The target was a TlpA family protein disulfide reductase from Sphingobacterium sp. SGL-16: MNHVRYSQILLDFWASWCGPCRKENPHVVAAYNTFKDKGFTVFGVSLDRDSQKEAWIKAIKDDGLDQWTHVSDLKFWSNEAALKYGVTGIPQNYLIDPSGKIIAKNLRGEQLHKTLEALLK

The starting binder was a nanobody: QVQLQESGGGLVQAGGSLRLSCAASGHTFSINAMGWFRQAPGKEREFVGAISFYEDRTSYADSVKDRFTISRDNAKNTVYLEMNNLKPEDTAVYYCAATDRIYYRIDREEYYDYWGQGTQVTVSS

Predicted starting complex, target first:
Amino acid sequence: MNHVRYSQILLDFWASWCGPCRKENPHVVAAYNTFKDKGFTVFGVSLDRDSQKEAWIKAIKDDGLDQWTHVSDLKFWSNEAALKYGVTGIPQNYLIDPSGKIIAKNLRGEQLHKTLEALLK
Amino acid sequence: QVQLQESGGGLVQAGGSLRLSCAASGHTFSINAMGWFRQAPGKEREFVGAISFYEDRTSYADSVKDRFTISRDNAKNTVYLEMNNLKPEDTAVYYCAATDRIYYRIDREEYYDYWGQGTQVTVSS
């Protein structure tokens, strides 16, 4: 069966120390599992500090996030990706289409699923 | 959903003090910062002070620094604004606000998702 590759990427800004981010992670995992075969993936950017690297790695495992790519420069609120995207608070995310265009942002909980369902078959 | 209720407003003489309270109810376990904004007649709403529940950071507008103090009661999801040495230019409707996100800056109105109805503070000369 041919895989249709929609490069729909959820750019997800979070941190291991961010309680509301940790509460959202199960919703992101559920969306990933539902839509990963329809061209959806997640790209995680963490605002953990250098002193929190082990906590960051543990949180990825504990929350079941190890199914997709995670990066961090470990610079807390000075994270370069966060600055580039204007991220001033977390959780924050951007849904990016194959052309690299941001087509939705700040998708949380049920809204994440509904948006992906509408965009992906 | 979060509901905010301000109390403690009223009429006070210049140089006097008031203590405002803002109690949060509903899904309060998700609140990560609370703050106070104010709006005088004919003016835009402006930041007064806030406290982030992450690391207990506070921030104050320059115009109220050293006269106003914000504190919180963690167990009750309540913040207080202690206002001392009040001046006529402090006359405004004071709004409590809350957010369920963690921000580094907590002095921006657009970061707050939940708002109270406001309480009037009037400082007479």

The site took in the target's W17 and C18 in a loop, the helical G19, P20 and K23, and further loops carrying W77, T88 to P91, N106 and R108. The nanobody met it mainly through CDR3, with help from CDR1 and CDR2. Numbering runs sequentially along each chain, without an antibody scheme. All structures and outcomes here came from a computational model, so they are plausible predictions that no experiment has checked.

Round 1 made two replacements in the starting design, Y54S in CDR2 and Y104D in CDR3. The tyrosines had rested against the target's W17 and W77, respectively. Together, the changes were predicted to improve binding, and this design became the current lead. S54 had no stable contact, while D104 kept W77, reached target T88 and formed a backbone-to-backbone hydrogen bond with it. A shorter side chain may have let CDR3 settle closer, though neither replacement was tested alone.

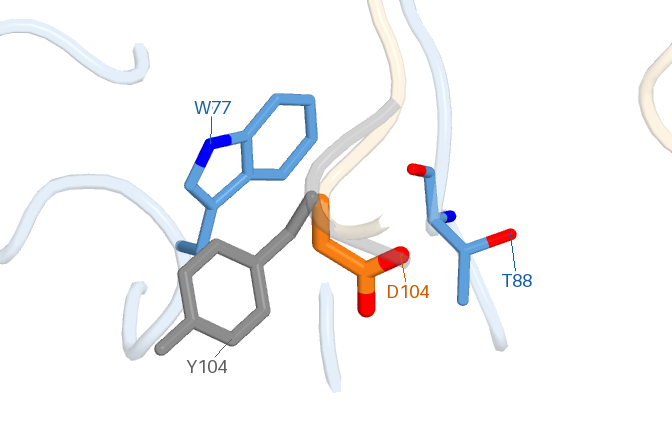
Y104D beside target W77 and T88, with the old side chain gray, the new one orange and target residues blue, as in all the close-ups. Here and below, any dashes link polar atoms that lie close in one sampled model; some don't hold up in repeat predictions, and the text doesn't count them.

Round 2 tried D100V in CDR3, where the aspartate formed a salt bridge with the target's R108. Predicted affinity was lower. Valine only grazed target P20, and although binder R101 gained a hydrogen bond to target Q92, binder Y103 slipped off T88. Losing the charge pair was the likely cost.

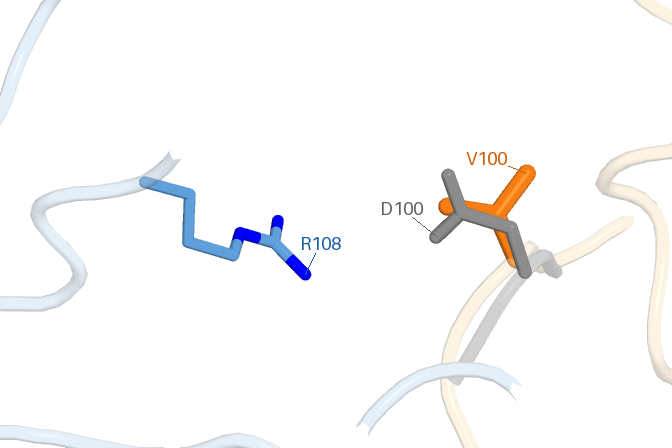
D100V with target R108.

Next door, binder R101 hydrogen-bonded to the backbone of target G89 and P91, while lying near the like charge of R108. Round 3 replaced it, as R101A. This was predicted to be strongly deleterious, and the model could no longer place the nanobody reliably. The arginine's hydrogen bonds apparently outweighed any repulsion.

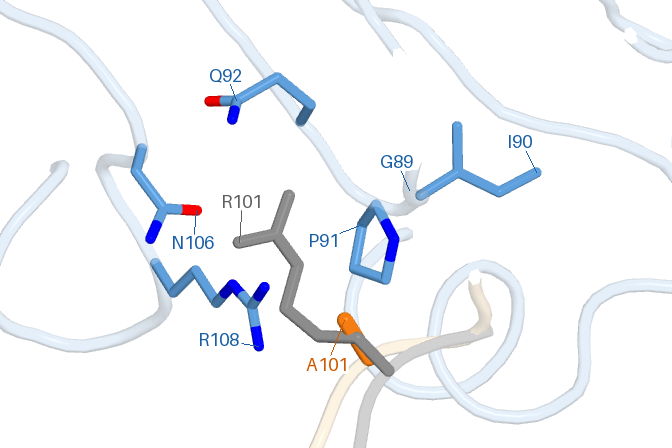
R101A with target G89 to Q92, N106 and R108.

In round 4, D100Q put a neutral amide in place of the acid paired with target R108. The result was a poorer predicted binder. Like valine, glutamine merely brushed target P20, and the new bond from binder R101 to target Q92 again failed to compensate. Polarity alone seemed no substitute for negative charge.

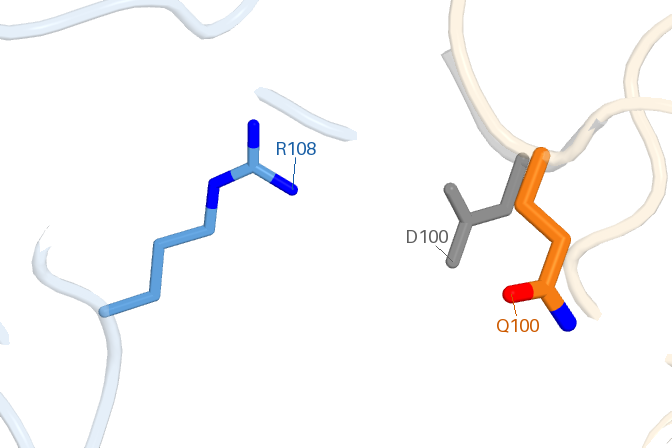
D100Q with target R108.

Round 5 tested R101H, exchanging the arginine that bonded to the target backbone at G89 and P91. Predicted affinity fell sharply, and no dependable binding arrangement emerged. Histidine can donate hydrogen bonds, but it is shorter and mostly uncharged, and probably could not match arginine's reach.

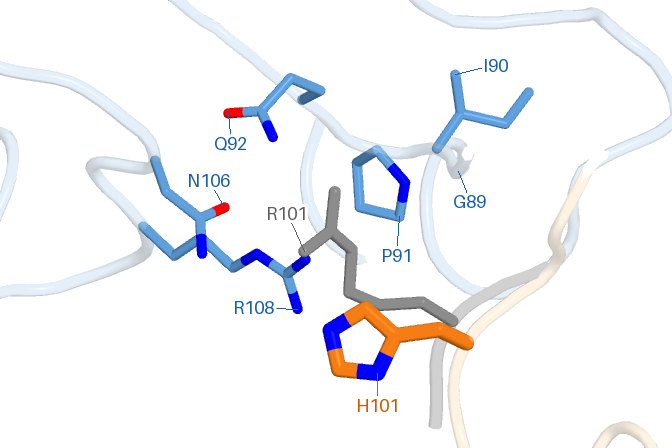
R101H with target G89 to Q92, N106 and R108.

Round 6 brought D104V, at the aspartate lying against target W77 and T88 and bonded to the T88 backbone. It was predicted to impair binding severely. Valine retained W77 and the backbone bond but lost the packing against T88, and binder R101 lost its bond to target G89. A branched, nonpolar side chain may have shifted the loop.

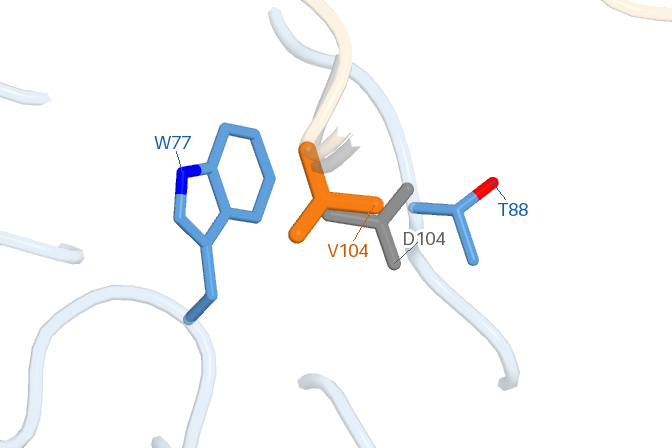
D104V with target W77 and T88.

The replacement in round 7 was I102F. This CDR3 isoleucine nestled against target W17, C18 and P20, and its backbone paired with that of I90. The variant was a much poorer predicted binder. Phenylalanine kept W17 and the backbone bond but traded C18 and P20 for W77, while binder D104 stopped packing against T88. The ring was probably too bulky for this spot.

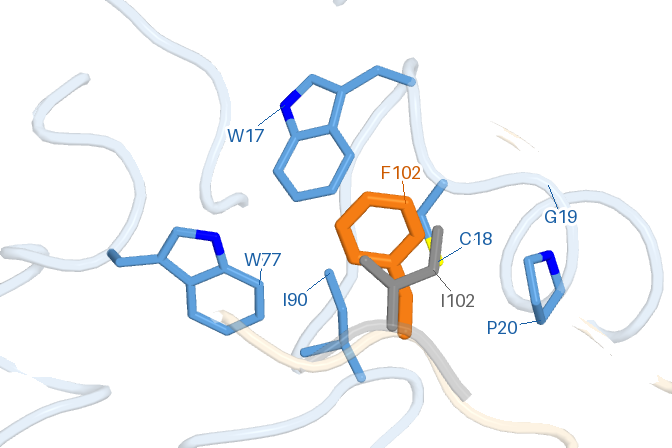
I102F with target W17 to P20, W77 and I90.

Round 8 moved along CDR3 with Y111M, at a tyrosine that hydrogen-bonded to target T88. The change was predicted to be deleterious. Methionine, lacking a hydroxyl, found no lasting contact, and binder R101 lost its bonds to target G89 and P91. The tyrosine may have helped hold the loop in position.

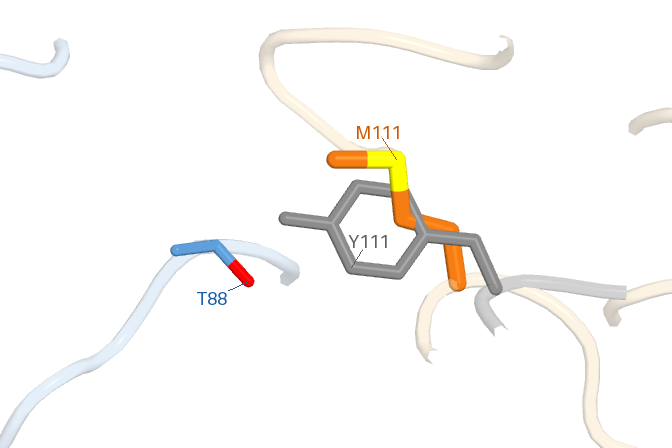
Y111M with target T88.

Round 9 combined D100Y and D104F, placing aromatic rings where one aspartate had paired with target R108 and the other had met W77 and T88. Predicted affinity was far lower, and the model gave no trustworthy complex. Lost charge and added bulk were both plausible causes, but their shares could not be separated.

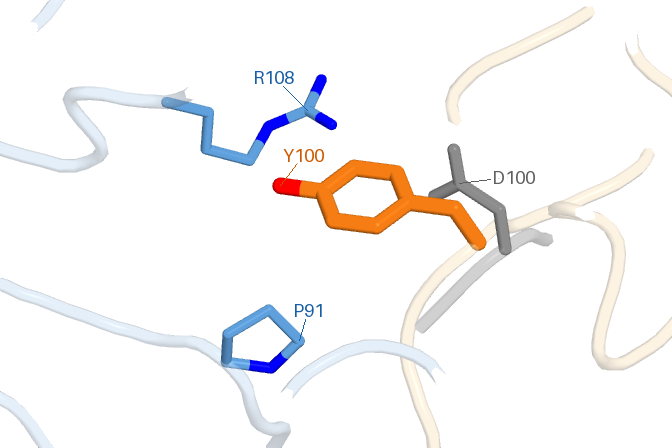
D100Y with target P91 and R108.

Round 10 paired N32E, at a CDR1 asparagine touching target P20, with I102F, at the isoleucine against W17, C18 and P20. The pair was predicted to impair binding. E32 stayed on P20, and F102 again lay against W17 and W77. Binder D100 gained a backbone hydrogen bond to R108, but the R101 bond to target P91, the D104 packing on T88 and the Y111 bond to T88 all disappeared. The setback was smaller than with I102F alone, so N32E may have softened it, though it was never tried by itself.

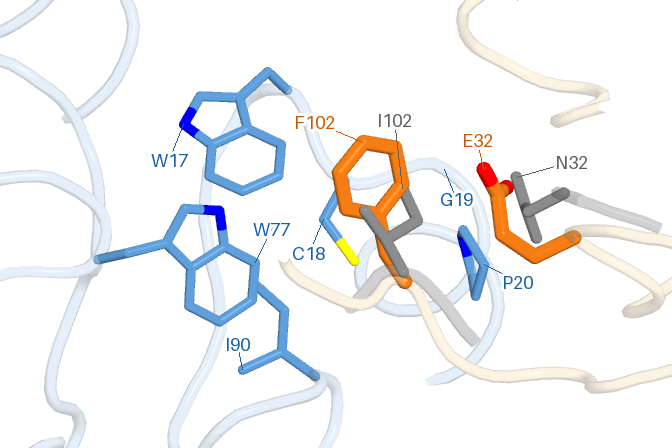
I102F and N32E with target W17 to P20, W77 and I90.

In round 11, Y103Q removed the CDR3 ring that lay across target T88 and G89. This was predicted to be highly deleterious. Glutamine held only G89. Binder R101 now rested against target P91 but lost both bonds to the target backbone, and binder N32 left P20. Glycine leaves the backbone exposed, and a flat ring probably covered it better than a flexible chain could.

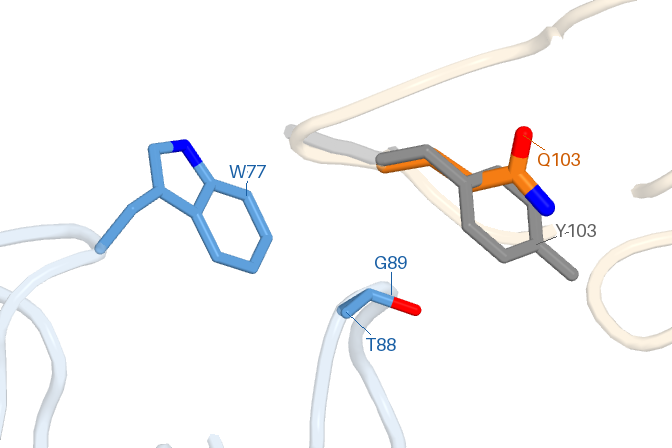
Y103Q with target W77, T88 and G89.

Round 12 tried I102S, again at the isoleucine touching target W17, C18 and P20 and bonded to the I90 backbone. Predicted affinity was higher, and this design became the current lead, keeping both round 1 replacements. Serine retained only W17 and the I90 bond, and binder Y111 lost its bond to T88. However, binder S54 now hydrogen-bonded to the target's G19 backbone, binder E55 packed against W17, and the D100 backbone bonded to R108. Taken with the phenylalanine result, this suggested that less bulk at 102 let neighboring parts of the binder move in.

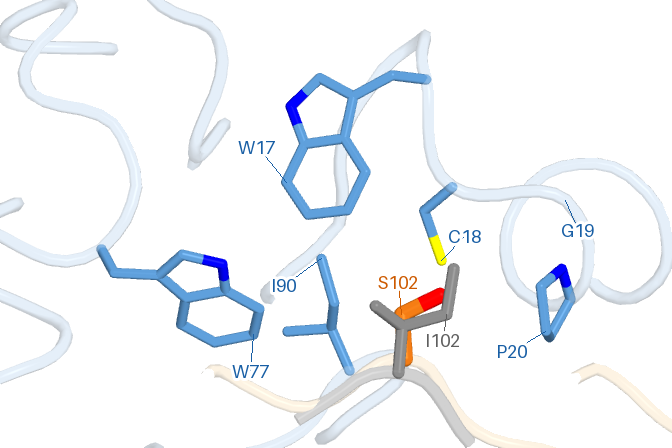
I102S with target W17 to P20, W77 and I90.

Round 13 applied Y103L and D104P to the current lead. The tyrosine had covered target T88 and G89, and the aspartate had met W77 and T88. The combination was a poorer predicted binder. L103 made only glancing contacts, and P104 kept just W77, losing the backbone bond to T88, as might be expected of a residue without an amide hydrogen. New packing of binder R101, S102 and Y111 against target G89, C18 and T88, respectively, was not enough. Either replacement could have been responsible.

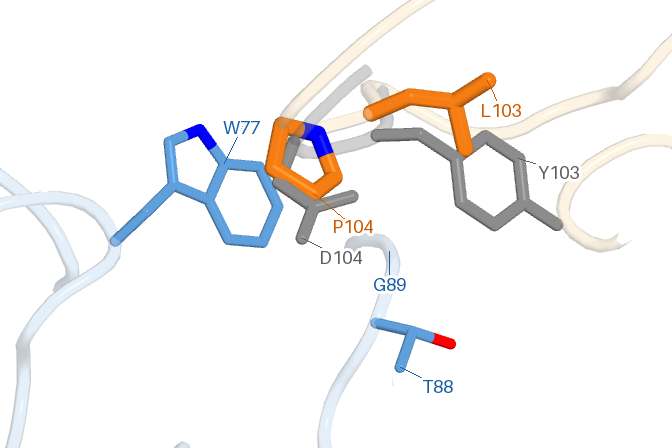
D104P and Y103L with target W77, T88 and G89.

Round 14 made S54N, at the serine bonded to the target's G19 backbone. It was predicted to impair binding. Asparagine lost that bond and only skimmed target W17, G19 and P20, while binder Y103 came off T88. The bond probably depended on a short side chain fitting close to the helix.

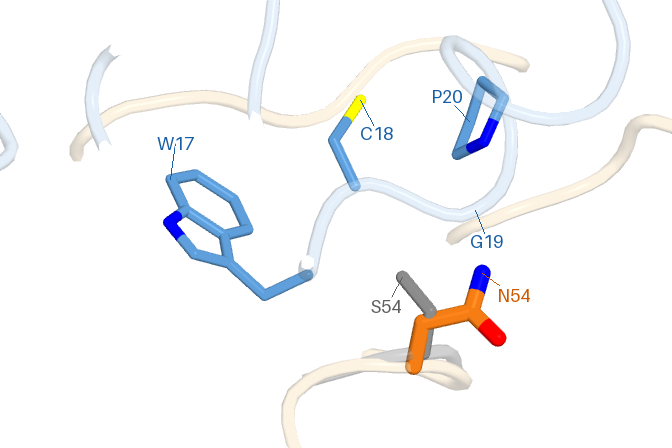
S54N with target W17 to P20.

Round 15 joined S30W, at a CDR1 serine lightly touching target P20 and K23, with E55L, at the CDR2 glutamate against W17. Predicted affinity dropped steeply. W30 packed against target K23, E24 and H27, but L55 hardly reached W17, and binder S54 lost its bond to G19. The added CDR1 contact apparently did not make up for a loosened CDR2, though neither replacement could be blamed alone.

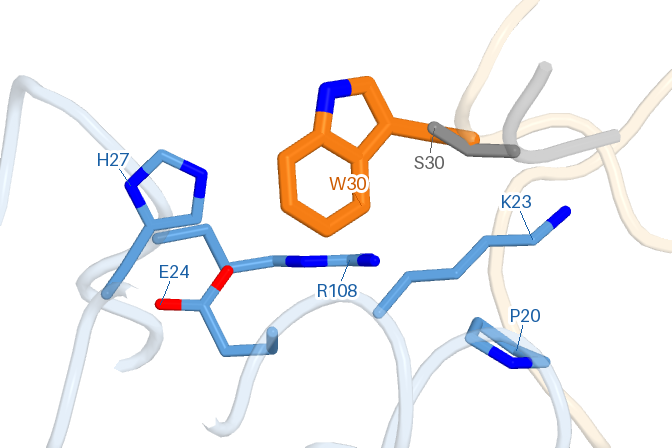
S30W with target P20, K23, E24, H27 and R108.

In round 16, E55Y was the only change, at the same glutamate against target W17. It was predicted to impair binding greatly. Tyrosine made no persistent contact, and both the S54 bond to target G19 and the D104 packing on T88 were lost. As with leucine, a more hydrophobic residue did not take hold on the tryptophan, perhaps because glutamate's slim, charged side chain better suited this edge.

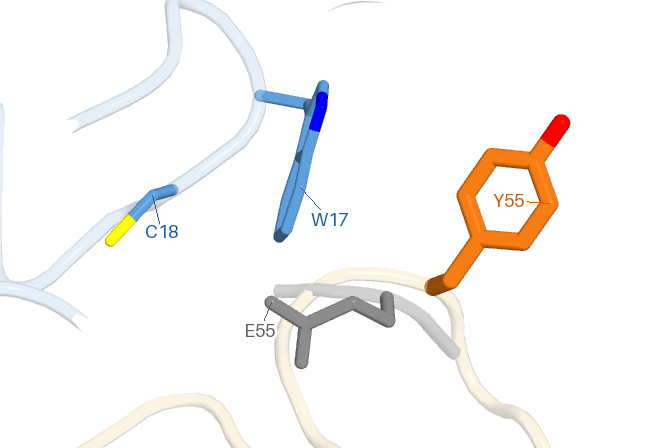
E55Y with target W17 and C18.

The best design overall came from round 12 and carried Y54S, I102S and Y104D. It was a far better predicted binder than the start, with an interface modelled at moderate confidence: QVQLQESGGGLVQAGGSLRLSCAASGHTFSINAMGWFRQAPGKEREFVGAISFSEDRTSYADSVKDRFTISRDNAKNTVYLEMNNLKPEDTAVYYCAATDRSYDRIDREEYYDYWGQGTQVTVSS

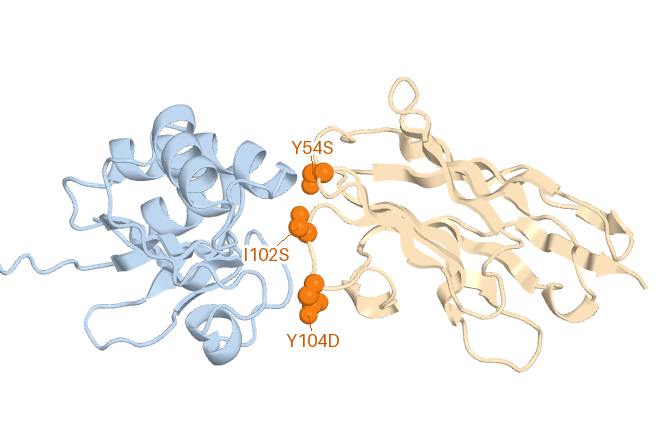
The whole final complex, with the target pale blue, the binder pale orange and side chains that differ from the start as orange spheres.

Against this target, the predictions favored an interface carried by binder positions 100 to 104. They favored an acid at 100 to pair with target R108, and arginine at 101, which in the final design bonded to the target's P91 backbone and N106. Position 102 did best with a small serine, its backbone paired with target I90. Tyrosine suited 103, over target T88 and G89, and aspartate suited 104, against W77 and bonded to the T88 backbone.

Around that core, the predictions favored serine at 54 for the target's G19 backbone and glutamate at 55 against W17. Tyrosine beat methionine at 111, although its bond to T88 did not persist. In CDR1, F29 and N32 met target K23 and P20. The changes to avoid, by these predictions, were neutralizing 100, shortening 101, enlarging 102 or 54, removing the ring at 103, and making 55 or 104 hydrophobic. Even beside the target's two tryptophans, modelled binding gained more from a close fit and backbone hydrogen bonds than from added bulk.